The target is a bacterial FMN-dependent NADPH-azoreductase.

Target sequence: MAKLEIIIASTRPGRIGLAVGEWFETRAKEHAGFDDIELVDLAEVNLPFMNEPHHPRLGKYTHRHTRDWSAKVAEADAFVFVMPEYNFGYNAELKNAIDYLHREWQYKPVGLVSYGGVSAGTRAAQMIKQVVTTLKMTPVVESVSIPFVHQLLDEEDGLVANDIMIGSATGMLDELARVADALRPLRGAAAE

Starting minibinder sequence: QKESFFSQAEKDIYAAILEKYFGEKYLASLDSLGVDFLKASEEEIEEVIRKFFKKLGYVKNSNLSDEDREIFIYFLRKRAQ

Structure prediction before any mutation:
């Protein structure tokens, strides 16, 4: 049994990330590569700026919001980050959520879903790879990049996907499931 | 001369991104329109954009931002060369 957590990174009023995340959640449920799929909205998680006194590597969390976040992240076997591109990078809220924890991320694949105008948020996606790799996460090569995302939004139906998006999501989910399975023994070994 | 939103290197990078994103399947549909993008009027190019986006399932054919439009026009013309 494998759990996928789809993290909606944006938190601002009017964010597009909710629609993108909900669309991807539907694709993941239909794909059946993961038995348990949860949409994790950072706007609802509502972490303050990193306020743990100890380095997260030590696992010595003092705040309830940190322990709750740790438990949530620890449940996942794989992640999808649904992220905007702000100023050529990913958003501060996602970095903050990542920075709170350490061991909970390790030996888990992550799929990068980015969106925007002509660049499709690909600079944000490239920027986050150095962050996740130092945490021993595996960013899969199969990505979802959505250019001209505003032109895919319908007030009634949310994000209306095209064949390119659907194909990319399928490829990402295939690889996430494969890599999550391959990495699972490493998490058990590290724990012991 | 008109000001560009992008350097030449940026235009080439973004055009490459679009080329990879659309792939041969959807790019062939641009070629089938029979439009000479090197000579096409702004109105002809807007019609191409509208048709192409519709074929891709884009539900809103509203105007792209000026920045996005510049890149898409550059992309169309580069393919025509």
């Amino acid at each position: 049994m494998a759990k996928l957590e789809i993290i909606i990174a944006s938190t601002r009023p009017g964010r597009i990330g909710l629609a993108v995340g909900e669309w991807f959640e539907t694709r993941a449920k239909e794909h059946a590569g993961f038995d348990d799929i949860e949409l994790v909205d950072l706007a609802e998680v509502n972490l303050p700026f990193m306020n743990e006194p100890h380095h997260p590597r030590l696992g010595k969390y003092t705040h309830r919001h940190t322990r709750d976040w740790s438990a949530k992240v620890a449940e996942a076997d794989a992640f999808v980050f649904v992220m905007p591109e702000y100023n050529f990078g990913y958003n501060a809220e996602l970095k903050n959520a990542i920075d709170y924890l350490h061991r909970e991320w390790q030996y888990k694949p992550v799929g990068l879903v980015s969106y925007g105008g002509v660049s499709a948020g690909t600079r944000a996606a490239q920027m986050i790879k150095q962050v996740v790799t130092t945490l021993k996460m595996t960013p899969v090569v199969e990505s979802v990049s959505i250019p001209f995302v505003h032109q895919l939004l319908d007030e009634e139906d949310g994000l209306v996907a095209n064949d390119i998006m659907i194909g990319s999501a399928t490829g990402m989910l295939d690889e996430l499931a494969r890599v999550a399975d391959a990495l699972r023994p490493l998490r058990g070994a590290a724990a012991e | 001369q008109k000001e560009s939103f992008f350097s030449q290197a940026e235009k080439d990078i973004y055009a490459a991104i679009l080329e990879k994103y659309f792939g041969e399947k959807y790019l062939a549909s641009l070629d089938s329109l029979g439009v000479d993008f090197l000579k096409a009027s702004e109105e002809e190019i807007e019609e191409v954009i509208r048709k192409f986006f519709k074929k891709l399932g884009y539900v809103k054919n509203s105007n792209l931002s000026d920045e996005d439009r510049e890149i898409f026009i550059y992309f169309l013309r580069k393919r025509a060369q």

All structures and binding effects described here are computed predictions, and none has been measured.

The first variant, N61A, replaces a binder loop asparagine that has no stable contact with the target. Computed binding goes up, and this variant becomes the working design. Ala61 makes no stable contact either, but binder Asn63 gains a backbone hydrogen bond to target Gln151, so the benefit may come from a shift in the loop.

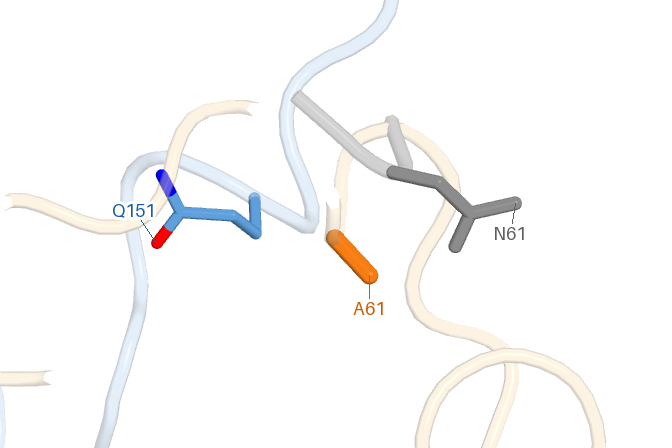
N61A near target Gln151, with the old side chain in gray, the new one in orange and the target in blue. In every panel, a dashed line is a polar contact in that particular model; the text counts only contacts that most of the models share.

Y21A+K25R changes Tyr21 in binder helix 1, which rests against target Pro147 and Ile164, and Lys25 in helix 2, which forms a salt bridge with target Asp163. The variant ranks lower and is dropped. It cannot be placed reliably on the target. Alanine probably leaves a nonpolar patch uncovered, although the arginine may also contribute.

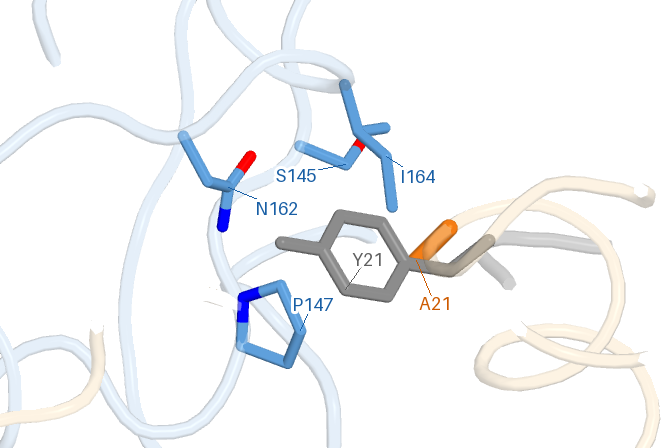
Y21A with target Ser145, Pro147, Asn162 and Ile164.

E10Y+Y21M replaces the same tyrosine along with binder Glu10, which grazes target Phe88. Computed binding goes down, and the working design stands. The bound arrangement is uncertain, but two losses involving Tyr21 suggest that its flat ring suits the patch better than a small or flexible side chain.

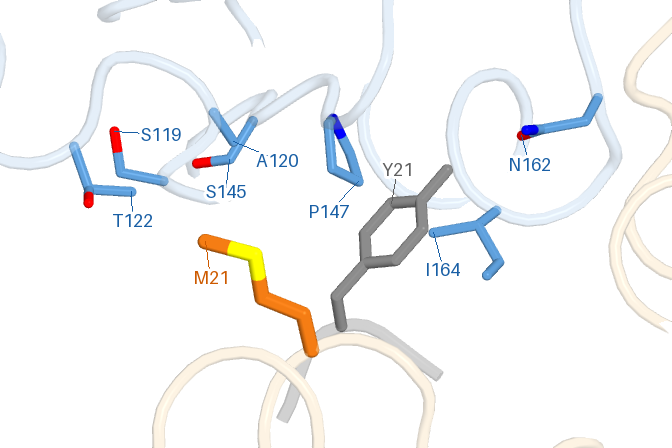
Y21M with target residues including Pro147 and Ile164.

E10F+Y58R alters binder Glu10 and loop residue Tyr58, which hydrogen-bonds to the backbone of target Pro147 and lies against Phe148, Gln151 and Leu152. The variant ranks far lower and is discarded. No dependable complex emerges. A charged arginine plausibly fits this largely nonpolar site poorly, though its effect is not isolated.

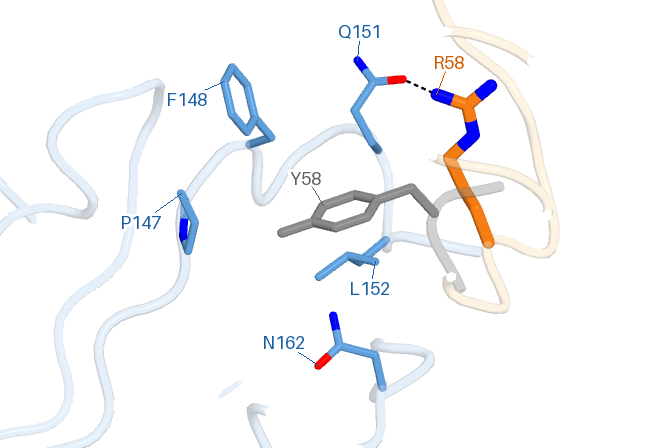
Y58R with target Pro147, Phe148, Gln151 and Leu152.

Y58F+V59Y removes the hydroxyl of binder Tyr58 and enlarges Val59, which touches target Leu152 and Val160 and shares a backbone hydrogen bond with Gln151. By the model, this variant is less likely to bind, and it is not kept. Its placement is unresolved, so either the missing hydroxyl bond or crowding by Tyr59 could be responsible.

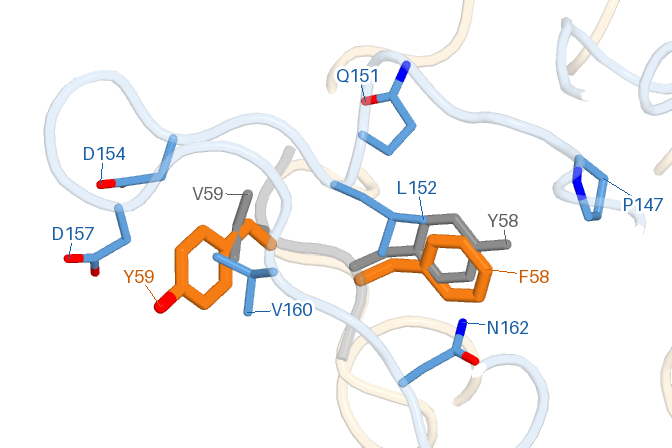
Y58F+V59Y with target residues including Pro147, Gln151, Leu152 and Val160.

Y26R replaces a tyrosine in binder helix 2 that contacts target Asp163 and Ile164 and hydrogen-bonds to the aspartate. Computed binding is essentially unchanged, so Tyr26 stays. Arg26 keeps only the Ile164 contact, while binder Phe22 now meets target Phe148, perhaps offsetting the loss.

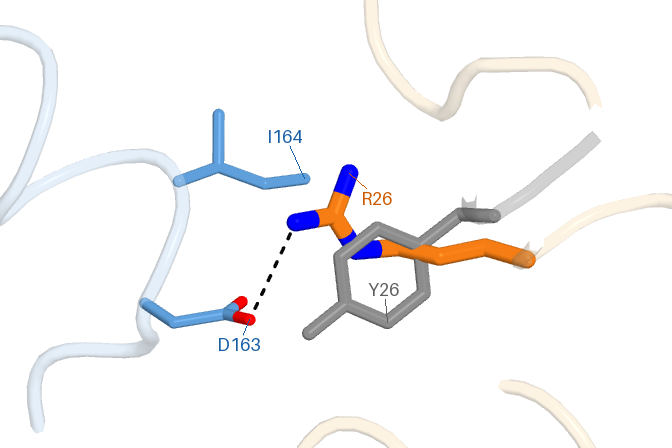
Y26R with target Asp163 and Ile164.

L56Y+D68L changes Leu56 in binder helix 3, which touches target Ile164, and Asp68 in helix 4, which sits against target Gly117, Val118 and Phe148 and hydrogen-bonds to the Val118 backbone. The variant ranks lower and is set aside. Its contacts cannot be assigned with confidence. A leucine side chain cannot supply that hydrogen bond, which is one possible cause, and the bulk of Tyr56 is another.

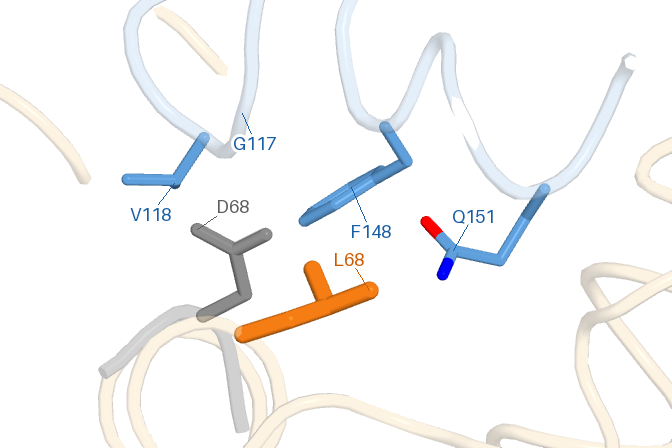
D68L, overlaid on the earlier design's pose, with target Gly117, Val118, Phe148 and Gln151.

Y58F+N63D alters two hydrogen-bonding residues of the binder loop, Tyr58 at target Pro147 and Asn63 at target Gln151. Computed binding goes down, and neither substitution is retained. The model finds no reliable bound position. Both Y58F variants lose ground, which points to a role for the hydroxyl, although each carries a second change.

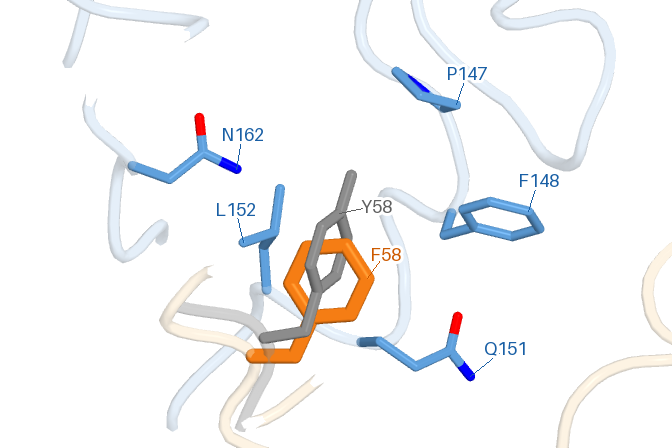
Y58F with target Pro147, Phe148, Gln151 and Leu152.

I17F enlarges a residue in binder helix 1 that only brushes target Val118 and Thr122. The variant ranks higher and becomes the working design. Phe17 reaches target Ala120, Ser145 and Pro147, suggesting that its ring fills space the isoleucine leaves open.

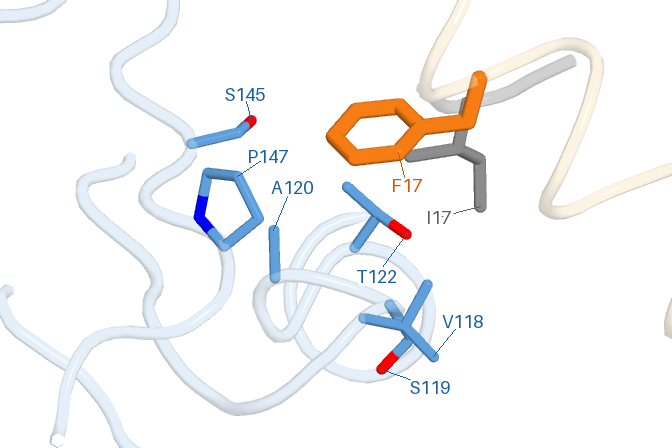
I17F with target residues including Ala120, Thr122, Ser145 and Pro147.

K60L replaces a binder loop lysine that leans on target Gln151 and bonds to it backbone to backbone. The ranking is about level, and Lys60 stays. Leu60 still touches Gln151, but the hydrogen bond disappears, as does the contact of binder Val59 with target Val160. Neither interaction appears decisive here.

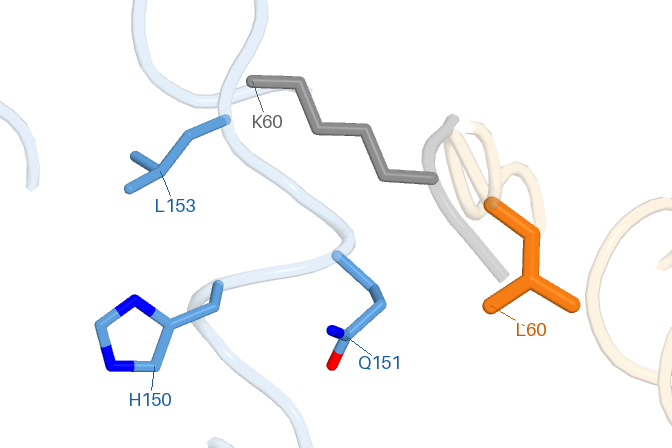
K60L with target His150, Gln151 and Leu153.

Y14N+I71G shrinks two binder residues that contact target Val118: Ile71 in helix 4 and Tyr14 in helix 1, which also touches target Ser119 and hydrogen-bonds to Arg123. Computed binding goes up, and both substitutions carry forward. Asn14 keeps the Val118 and Ser119 contacts without the hydrogen bond, and Gly71 scarcely reaches Val118. Binder Phe6 now meets Val118, while binder Glu10 settles against target Phe88 and forms a salt bridge with Arg123. The smaller side chains may together let helix 1 seat more favorably.

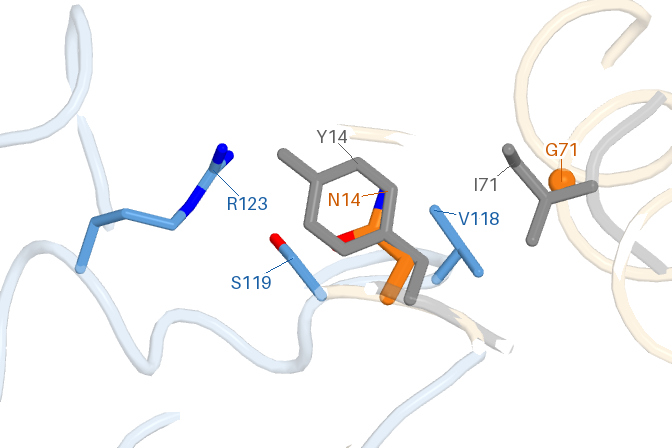
Y14N+I71G with target Val118, Ser119 and Arg123.

F22R+L64F changes Phe22 in binder helix 1, in marginal contact with target Phe148 and Ile164, and binder loop residue Leu64, nestled against target Phe148 and Gln151. The model rates this variant far less likely to bind, and it is dropped. With no trustworthy complex, the cause is open: charge beside nonpolar residues, an oversized ring at position 64, or both.

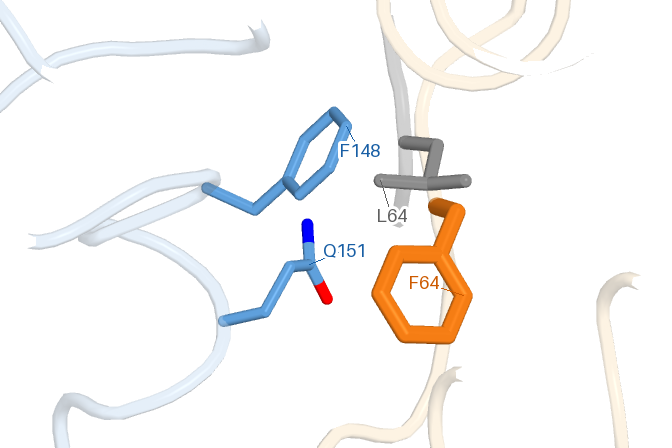
L64F with target Phe148 and Gln151.

L64H+D68L replaces that leucine and binder Asp68, which touches target Gly117 and Phe148 and bonds to the Val118 backbone. Computed binding goes down sharply, leaving the working design unchanged. His64 only skims target Gln151, Leu68 contacts target Phe148 and Gln151 but makes no hydrogen bond, and binder Phe72 loses Phe148. Poorer packing around that ring and the missing polar anchor probably both count.

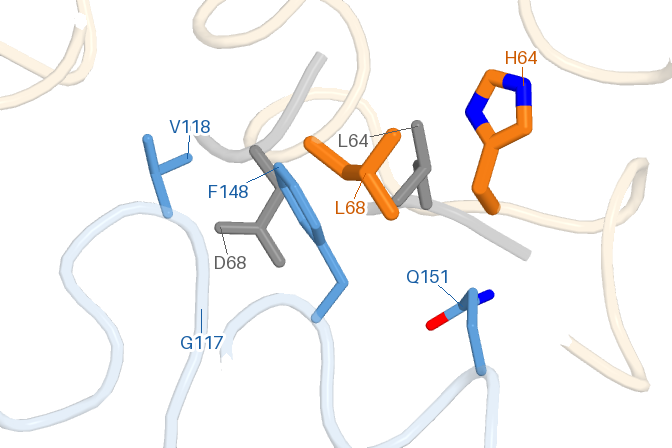
L64H+D68L with target Gly117, Val118, Phe148 and Gln151.

Y26Q+F72R exchanges two binder aromatics: Tyr26, at target Asp163 and Ile164, and Phe72 in helix 4, at target Phe148. The variant ranks far lower and is rejected. Gln26 hardly reaches Ile164, while Arg72 stays against Phe148 and hydrogen-bonds to target Gln151. Binder Leu18 and Phe22 gain contacts, but binder Lys25 loses its salt bridge and Val59 loses its hold on target Gln151 and Leu152. The new hydrogen bond may come at the price of displacing the binder loop.

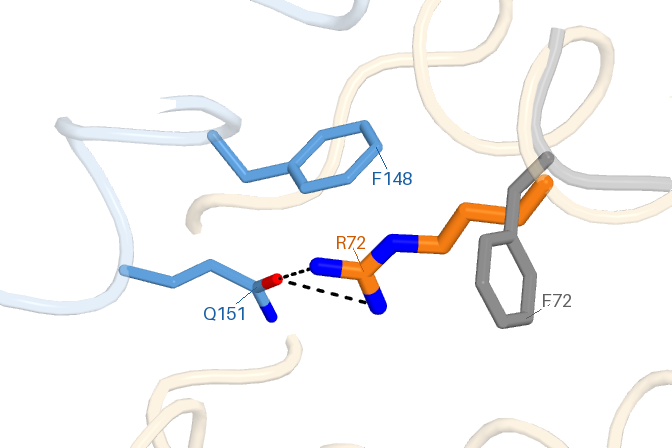
F72R with target Phe148 and Gln151.

E10H+L64N changes binder Glu10, now at target Phe88 and Arg123, and binder Leu64, at target Phe148 and Gln151. Computed binding goes down steeply, and the pair is discarded. His10 keeps Phe88 without the salt bridge, and Asn64 hydrogen-bonds to Gln151 but leaves Phe148. The added polar bond apparently cannot repay these losses.

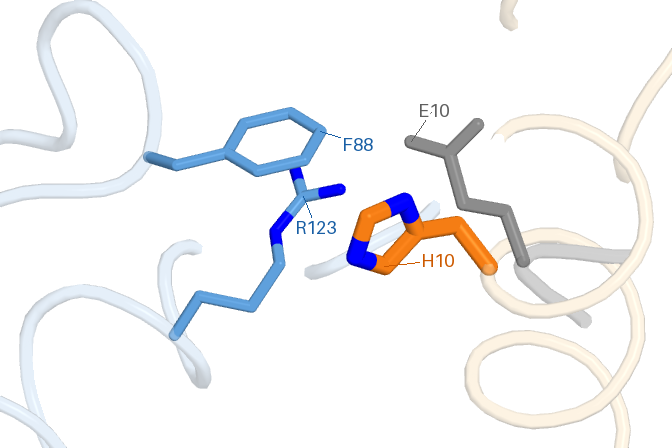
E10H with target Phe88 and Arg123.

I13Y+K60Q replaces Ile13 in binder helix 1, which has no persistent target contact, and binder Lys60, which contacts target Gln151 and now forms a salt bridge with Glu155. The variant is more likely to bind, by the model, and becomes the working design. Tyr13 hydrogen-bonds to target Thr122 and lies against Arg123, while binder Phe17 gains target Ser119. Gln60 keeps the Gln151 interactions without the salt bridge. The reach of Tyr13 is a plausible explanation, but it is not tested alone.

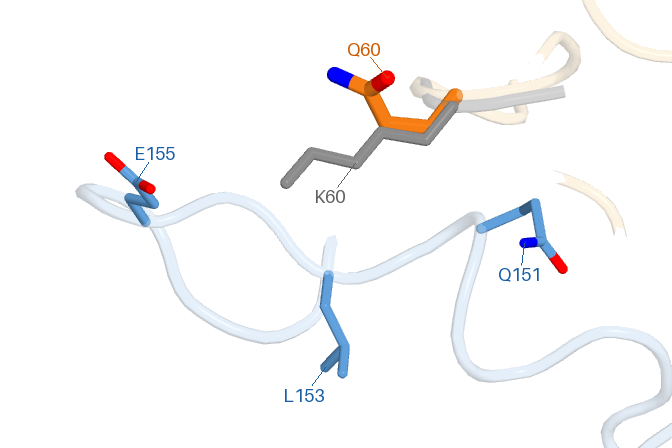
K60Q with target Gln151, Leu153 and Glu155.

R50E+V59L reverses the charge of Arg50 in binder helix 3, which lacks stable target contacts, and lengthens binder Val59, at target Gln151, Leu152 and Val160. The variant ranks higher and is adopted. Leu59 keeps those contacts and adds target Leu153 and Asp154. Binder Tyr58 and Asn63 gain packing against target Pro147 and Gln151, respectively, while binder Gln60 releases Gln151. The longer side chain may explain the gain, although Glu50, still without stable contacts, could act indirectly.

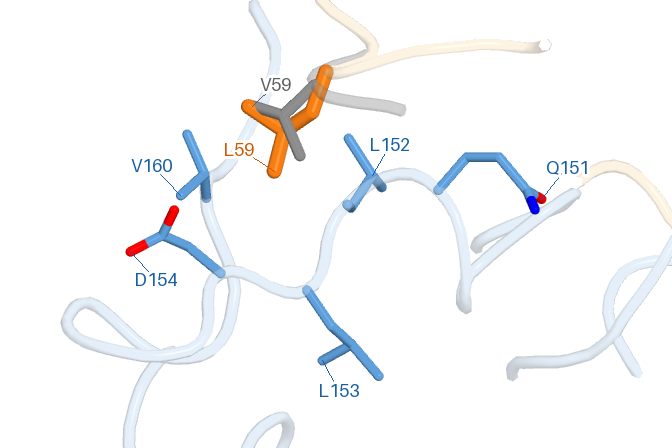
V59L with target Gln151, Leu152, Leu153, Asp154 and Val160.

E10L+F17Y alters binder Glu10, at target Phe88 and Arg123, and binder Phe17, which covers target Ser119, Ala120, Thr122, Ser145 and Pro147. Computed binding goes down, and the working design stands. Leu10 keeps Phe88 but forfeits the salt bridge. Tyr17 hydrogen-bonds to Ser145 but leaves Ser119 and Pro147. Binder Asn14 gains a hydrogen bond to target Ser119, and binder Phe6 loses target Val118. The lost charge pairing and packing seem to outweigh the new bonds.

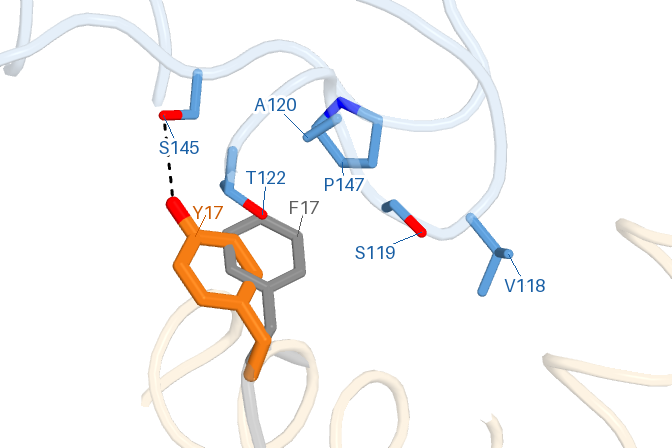
F17Y with target residues including Ser119, Ala120, Thr122, Ser145 and Pro147.

The best design overall carries I13Y+Y14N+I17F+R50E+V59L+K60Q+N61A+I71G. It ranks far higher than the start, and its interface is predicted with confidence.

Final sequence: QKESFFSQAEKDYNAAFLEKYFGEKYLASLDSLGVDFLKASEEEIEEVIEKFFKKLGYLQASNLSDEDREGFIYFLRKRAQ

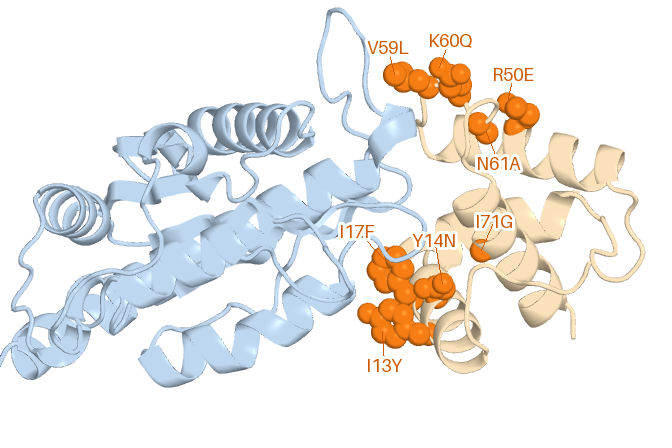
The final complex, with the target in pale blue, the binder in pale orange and side chains that differ from the start as orange spheres.

The predictions favor a binder that surrounds target Phe148 with nonpolar side chains, here Leu18, Phe53, Tyr58, Leu64 and Phe72. Along binder helix 1, they favor Phe17 and Tyr21 against target Pro147, Tyr13 at target Thr122, and an acidic Glu10 facing target Arg123, with smaller residues at binder positions 14 and 71 accepted as a pair. Hydrogen bonds from binder Tyr58, Leu59 and Asp68 to the target backbone appear to anchor this packing, and Leu59 also reaches along target Leu152 to Asp154. Binder positions 26 and 60 tolerate some change. The results argue against arginine near target Phe148, replacing binder Leu64 with a polar or aromatic residue, removing the hydrogen-bonding groups of Tyr58 or Asp68, and trading packing for an extra hydrogen bond, though these cautions all rest on paired substitutions.